Student: The target is the antitoxin VbhA domain-containing protein from Hyphomicrobiales: MDQDRPDRSPKAIAKRQKAADQARAANIRAGYTHDPFLEEVTARYVAGEISREEMQDLLIRKFSRT

The starting nanobody, numbered sequentially along its chain, is: QVQLVESGGGLVQAGGSLRLSCAASGRTGNIYIMGWFRQAPGKEREIVGAIIWSNGKTYYADSVRGRVTISRDYAQNTVYLQMNSLKPEDTAVYYCAADVVYPSGDGGLLGSKDYWGQGTQVTVSS

Computed backbone of the complex, before any changes:
């Protein structure tokens, strides 16, 4: 019922996982080093456990503690 | 790869207003968040506020809520901090910061490179 949450069907999850894997590869080429927090937040979004807005809020909180 | 240059700091009387600017240059296409921090003498650095670059969503610390506004000029890669009703306790060095995220399209926001400006002094006299 939560309209903000991503579709949790296996097909939708696989699609988001593919997008995340492609992004990781591009980010590594641009200097990304493994960040456990960013990986966990991404995995939760891919699984549909958090919405895009919830993901952004988590990333803002990380930024604020810099 | 990203350089941040702050401007607009200075001396201002209590109750006054000041607008700080932070221009980003270099490889700016992957900036995800820009924001402002401040550090007063003898205190820990604290966030003032932040803006999500792609959609303009803003966040503000409770200590300044209602008195500051962050805005952006997307075309010039510049973020602004408008401060109103300034108080002596707002006296601090103000820093611009950016988080660069190499995009995933729809899937992820994977990046961990923080960039900082040199800081600009704001002094609020009573």
């Amino acid at each position: 019922m939560d309209q903000d949450r991503p579709d949790r069907s296996p097909k939708a999850i696989a699609k988001r996982q593919k997008a995340a894997d492609q992004a990781r590869a591009a980010n590594i080429r641009a200097g990304y080093t493994h960040d456990p927090f960013l990986e966990e937040v991404t995995a939760r979004y891919v699984a549909g456990e958090i919405s895009r807005e919830e993901m952004q809020d988590l990333l803002i909180r990380k930024f604020s503690r810099t | 790869q990203v350089q941040l240059v702050e401007s607009g700091g200075g001396l201002v009387q209590a109750g006054g207003s000041l607008r700080l600017s932070c221009a980003a240059s270099g490889r700016t296409g992957n900036i995800y968040i820009m924001g402002w921090f401040r550090q007063a003498p003898g205190k820990e650095r604290e966030i003032v506020g932040a803006i999500i670059w792609s959609n303009g969503k803003t966040y503000y610390a409770d200590s300044v809520r209602g008195r500051v506004t962050i805005s952006r000029d997307y075309a010039q890669n510049t973020v602004y901090l408008q401060m109103n009703s300034l108080k002596p306790e707002d006296t601090a060095v103000y820093y611009c910061a950016a988080d660069v995220v190499y995009p995933s399209g729809d899937g992820g926001l994977l990046g961990s490179k923080d960039y900082w400006g040199q800081g600009t002094q704001v002094t609020v006299s009573s």

Tutor: All structures and binding effects here are computed estimates that only experiments could confirm.

Student: What do D99→L and Y102→F in the binder's CDR3 do?

Tutor: The design ranks better, and both are carried forward. L99 meets target F63 as the aspartate did, and a hydrocarbon plausibly suits that ring better than a charge. F102 loses a backbone hydrogen bond to target N27 but lies against N27 and target Y32. Either substitution could be responsible.

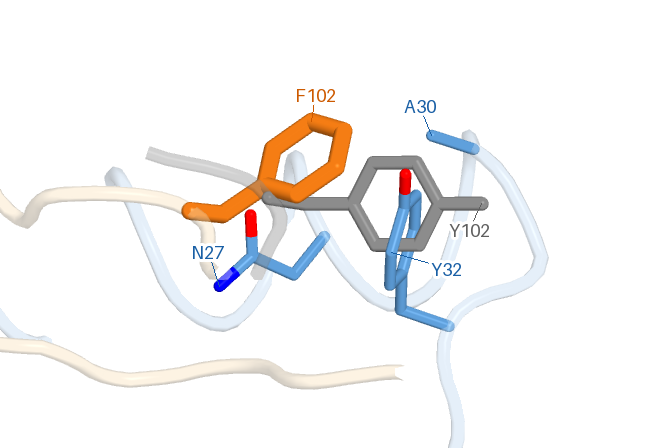
Y102→F near target N27, A30 and Y32, with the old side chain gray, the new one orange and target residues blue. Here and below, any dashes link polar atoms that lie close in one sampled model; the discussion ignores those that don't recur across predictions.

Student: What about G35→S in CDR1 with I52→V in CDR2?

Tutor: That scores far below the best design so far. G35 grazed target F63, and I52 rested against target Q56 and I60. No reliable pose emerges, so crowding by serine or lost reach with valine are only guesses.

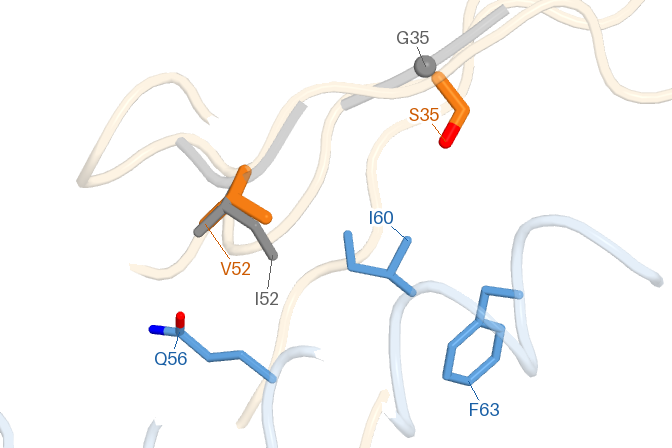
I52→V and G35→S with target Q56, I60 and F63.

Student: And I52→W alone?

Tutor: It underperforms in silico. Tryptophan keeps target I60 but loses Q56, and binder I33 no longer reaches target L59. The bulky ring may disturb the fit along this helix, so isoleucine stays.

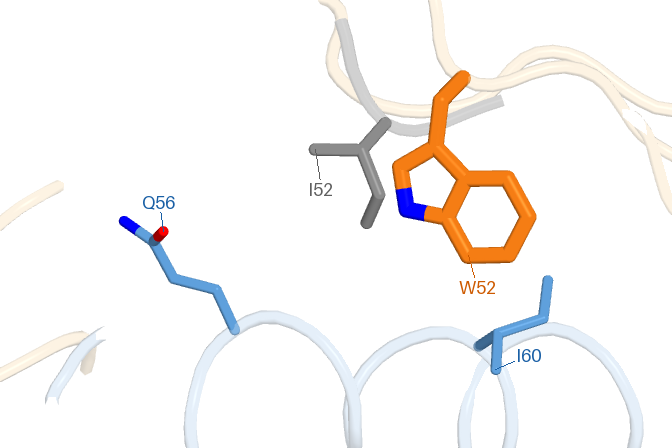
I52→W beside target Q56 and I60.

Student: How do I33→M in CDR1 and G107→Q in CDR3 fare?

Tutor: They make a poorer predicted binder, with no dependable placement. I33 sat against target L59, I60 and F63, while G107 skimmed target Y45, R52 and M55. Either longer side chain might be hard to accommodate.

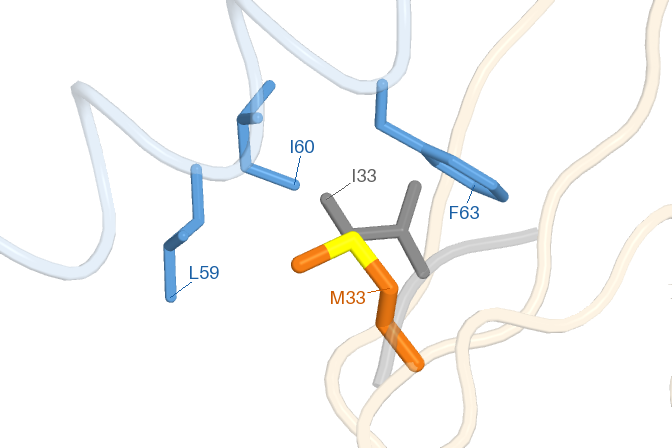
I33→M with target L59, I60 and F63.

Student: Suppose N30→S in CDR1 joins S104→G, L109→E and K113→S in CDR3?

Tutor: The design ranks far worse, and its pose is uncertain. N30 and S104 had little or no contact, but K113 lay against target Y32, and L109 against target M55 and L59. Putting a charge on that hydrophobic pair is a likely cost, though it isn't isolated.

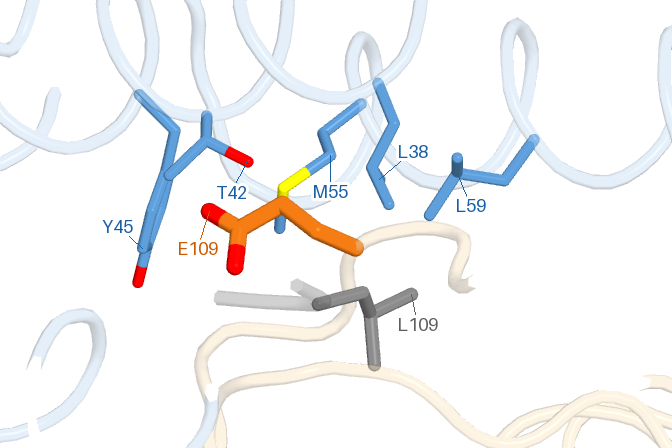
L109→E among target L38, T42, Y45, M55 and L59.

Student: What happens with Y32→S in the binder's CDR1 and G107→R?

Tutor: It ranks about level, so neither is kept. Serine gives up the tyrosine's contact with target Q56 and only brushes L59. Arginine reaches target A19, and binder K57 forms a salt bridge with target E53. Gains and losses may cancel.

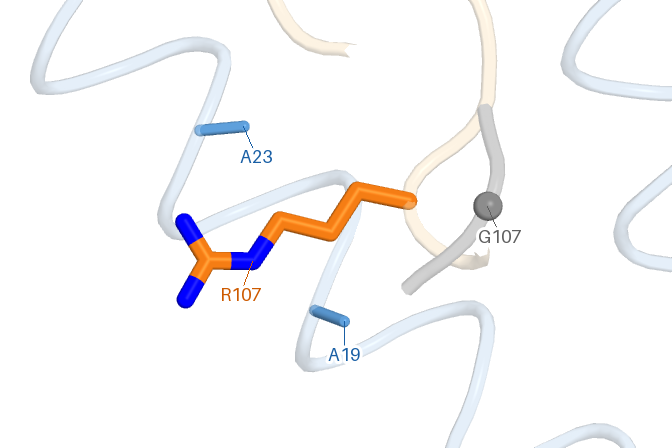
G107→R near target A19 and A23, with the old binder laid onto the new pose.

Student: And the binder's Y32→W, with L110→I and G111→S in CDR3?

Tutor: Together they are predicted to impair binding. Binder Y32 touched target Q56 and L59, L110 lay against target A20, A23, R24 and T42, and G111 passed close to target L38. Altered bulk or branching may fit poorly, but there is no trustworthy pose to check.

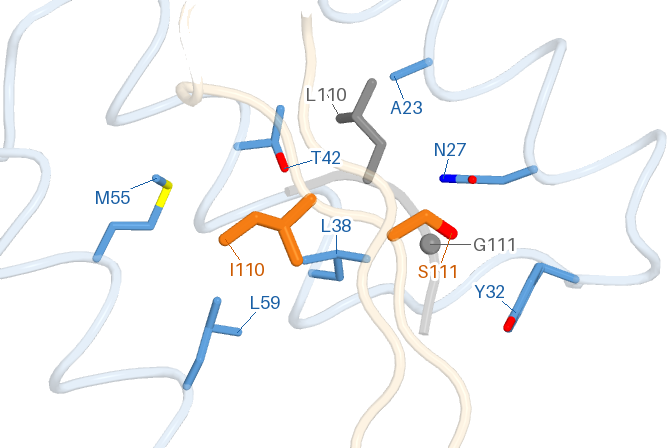
L110→I and G111→S with target A23, N27, Y32, L38, T42, M55 and L59.

Student: What does K113→F in CDR3 do by itself?

Tutor: It scores far below the best design so far, with no convincing pose. The lysine lay against target Y32. A phenyl ring might seem a natural partner there, so the contact doesn't explain the drop; perhaps the loop needs a flexible, polar residue.

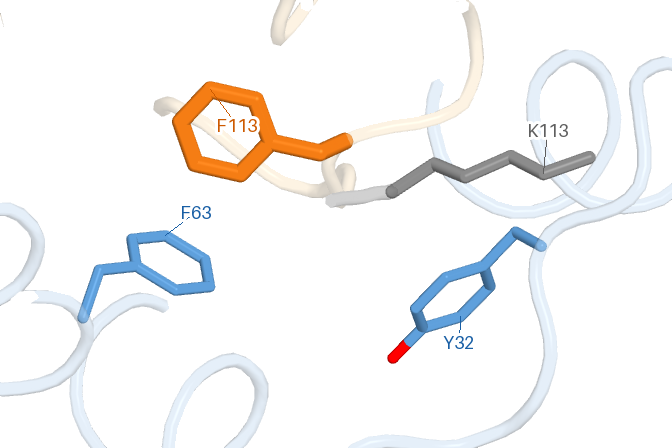
K113→F with target Y32 and F63.

Student: How about P103→Y, D106→K, G108→I and L110→T, all in CDR3?

Tutor: This design outperforms the best so far in silico and replaces it. I108 reaches target A43 and V46, adding hydrophobic contact where glycine offered little. T110 trades the leucine's contacts for target E39 and a bond between its backbone and that of target D35. K106 loses the aspartate's hydrogen bonds to target R16 and Y45, and Y103 has no stable partner. The loop seems to settle differently, and the credit belongs to the group.

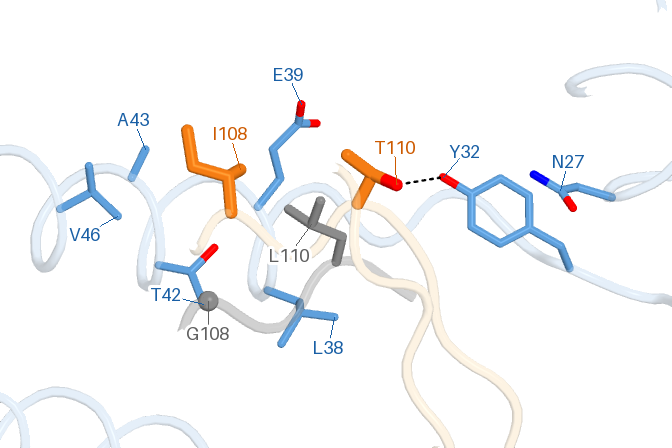
L110→T and G108→I with target N27, Y32, L38, E39, T42, A43 and V46.

Student: What follows from I33→E with L99→I, F102→I and G107→D?

Tutor: A much poorer predicted binder that finds no clear position. I33 and L99 both met target F63, F102 met target Y32, and G107 was near target T42 and V46. The new acids would face largely nonpolar surfaces, which probably hurts, though the isoleucines may contribute.

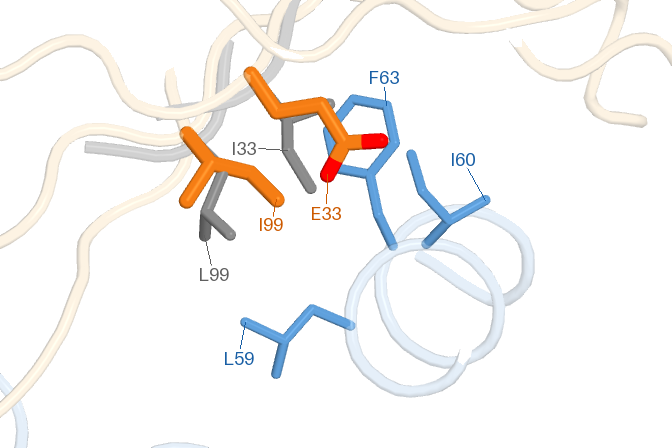
I33→E and L99→I near target L59, I60 and F63, with the variant laid onto the earlier design's pose.

Student: And the binder's Y32→F, with G105→D and S112→H in CDR3?

Tutor: They are predicted to improve binding, and all are carried forward. The pose shifts, and F32 covers target Q56, L59 and I60, where tyrosine reached only L59. H112 hydrogen-bonds to target D35, as serine did, and loses a backbone bond to target T33, but its ring adds target F37, L59 and K62. Position 105 has no lasting contact either way. Fuller coverage around L59 may explain the gain.

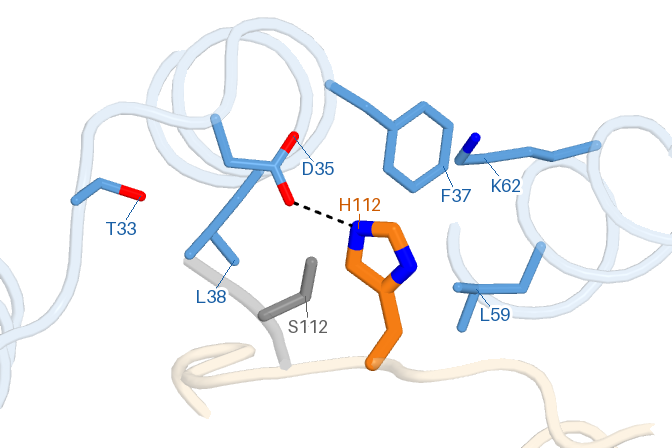
S112→H with target T33, D35, F37, L38, L59 and K62.

Student: What if the binder takes F32→Y, Y103→F, I108→G and T110→L?

Tutor: It ranks far worse and has no reliable pose. After the shift, Y103 lay against target R52 and M55, I108 against target A19, A20, A23 and Y45, and T110 made a backbone hydrogen bond with target N27. Glycine would remove the side chain filling that alanine-rich surface, but F32 and the others change too.

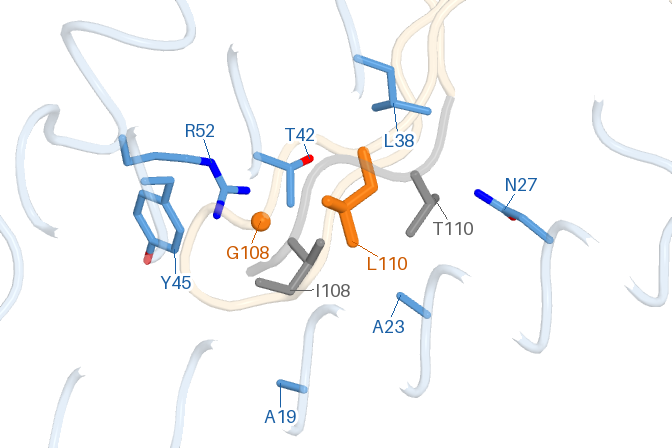
T110→L and I108→G near target A19, A23, N27, L38, T42, Y45 and R52, with the variant laid onto the earlier design's pose.

Student: What about I33→V alone?

Tutor: It scores above the best design so far and takes its place. Valine keeps target F63 and lets go of I60, while binder D114 gains contact with F63. Several other contacts disappear, so the gain isn't obviously explained. A compact hydrophobic residue may simply sit more easily here.

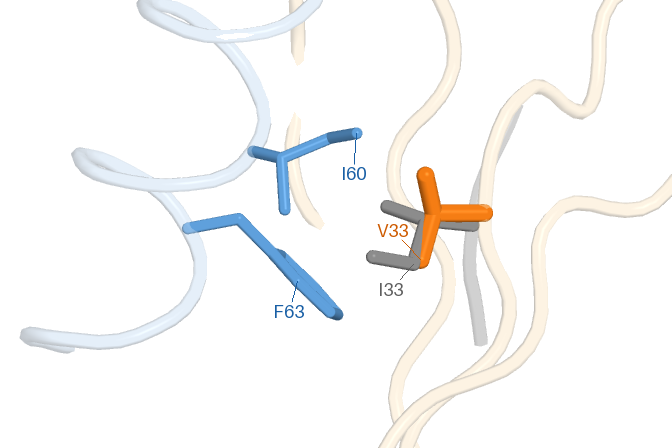
I33→V beside target I60 and F63.

Student: And L109→N?

Tutor: That is predicted to impair binding severely, leaving the placement unresolved. Leucine nestled among target L38, M55 and L59, with a backbone hydrogen bond to T42. Asparagine is similar in size but polar, which suggests this site needs a hydrophobic side chain. The earlier glutamate design fits that reading.

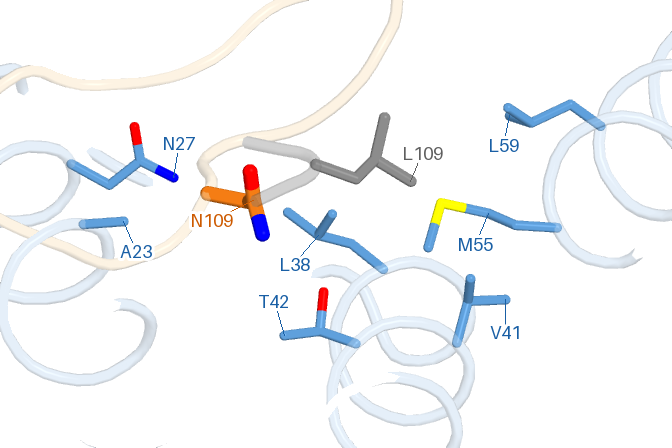
L109→N near target A23, N27, L38, V41, T42, M55 and L59, with the variant laid onto the earlier design's pose.

Student: How do V101→I, S104→T, G107→Y and G111→R in CDR3 do?

Tutor: The design underperforms badly in silico. V101 touched target L59, G107 made a backbone hydrogen bond with target R52, and S104 and G111 skimmed target A23 and L38, respectively. Every substitution adds bulk, so crowding is plausible, but no credible pose shows where.

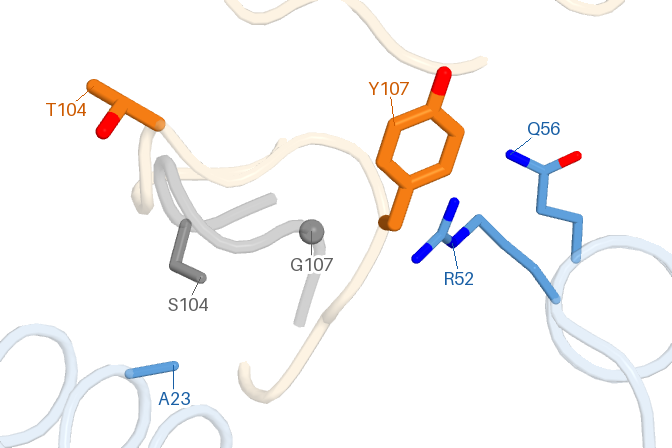
G107→Y and S104→T with target A23, R52 and Q56.

Student: What does D114→A in CDR3 do?

Tutor: It ranks worse. Aspartate lay against target F63, whereas alanine holds no steady contact. Binder W116 picks up target T66, apparently without compensating. The aspartate's reach or polarity may help at this end of the target.

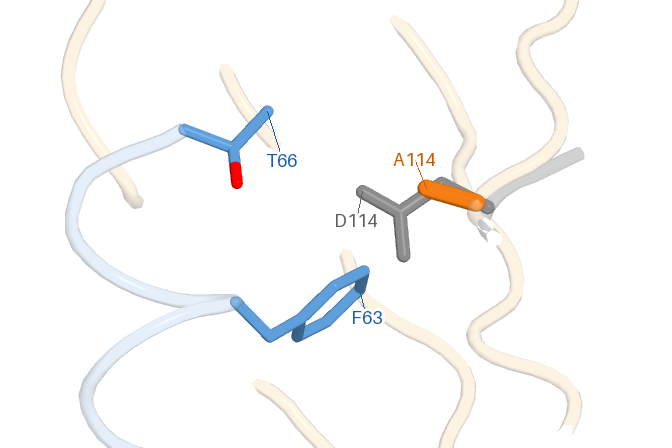
D114→A with target F63 and T66.

Student: And K106→L with I108→V?

Tutor: They give a better predicted binder, and both are kept. Lysine touched target A19; leucine instead lies along target K15 and R16, perhaps using their nonpolar stems while removing a like charge. V108 keeps target A20 and Y45, exchanging A19 and A23 for R16 and V46. Their separate effects are unknown.

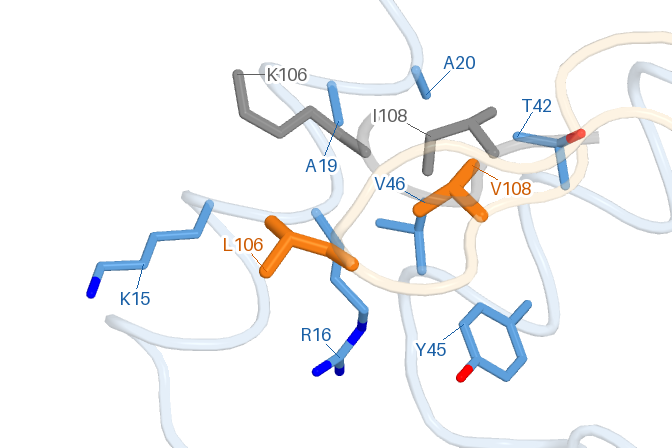
I108→V and K106→L with target K15, R16, A19, A20, T42, Y45 and V46.

Student: What about the binder's F32→Y with H112→S?

Tutor: That scores far below the best design so far. Tyrosine keeps target Q56 and L59 but loses I60. Serine gives up the hydrogen bond to target D35 and the contacts with target F37, L59 and K62. Binder L99 and V101 also leave L59. This supports the value of F32 and H112 as a pair, without separating them.

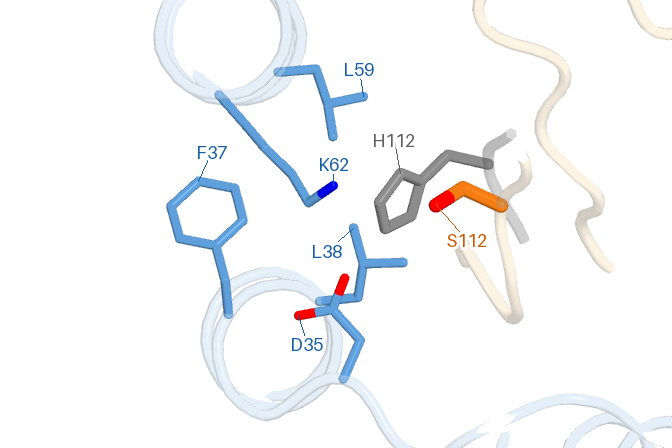
H112→S with target D35, F37, L38, L59 and K62.

Student: Which design is best overall?

Tutor: The one that adds K106→L and I108→V. It ranks far better than the start, and its interface is confidently predicted: QVQLVESGGGLVQAGGSLRLSCAASGRTGNIFVMGWFRQAPGKEREIVGAIIWSNGKTYYADSVRGRVTISRDYAQNTVYLQMNSLKPEDTAVYYCAALVVFYSDLGVLTGHKDYWGQGTQVTVSS

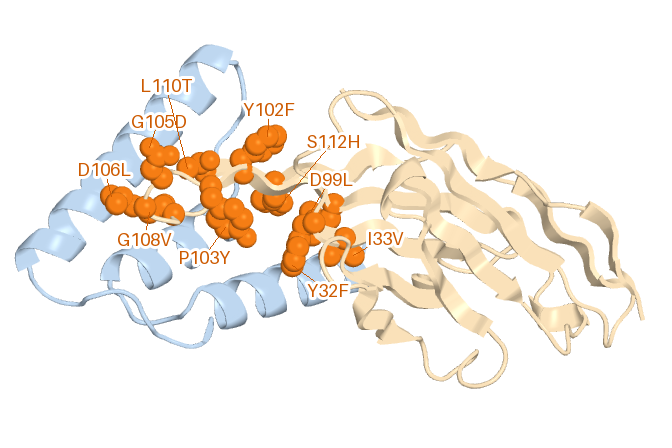
The whole final complex, with the target pale blue, the binder pale orange and side chains that differ from the start as orange spheres.

Student: So what does this target want from a binder?

Tutor: The predictions favor hydrophobic coverage of target L59, I60 and F63, supplied by binder F32, a compact V33, I52, L99 and V101. Framework residues F37, R45 and W116 hold the target's tail at T66. Binder L109 provides a nonpolar anchor among target L38, V41 and L59, while L106 and V108 cover the region around target R16 and Y45.

They also favor particular polar contacts: binder H112 bonding to target D35 while its ring meets L59, D114 bonding to target T66, and the backbones of L109 and T110 bonding to target T42 and N27.

The clearest things to avoid in the binder are a polar residue at 109, tryptophan at 52, phenylalanine at 113 and alanine at 114. The predictions also lean against a charge at 33, added bulk at 111, and tyrosine at 32 with serine at 112, though that evidence comes from combined substitutions.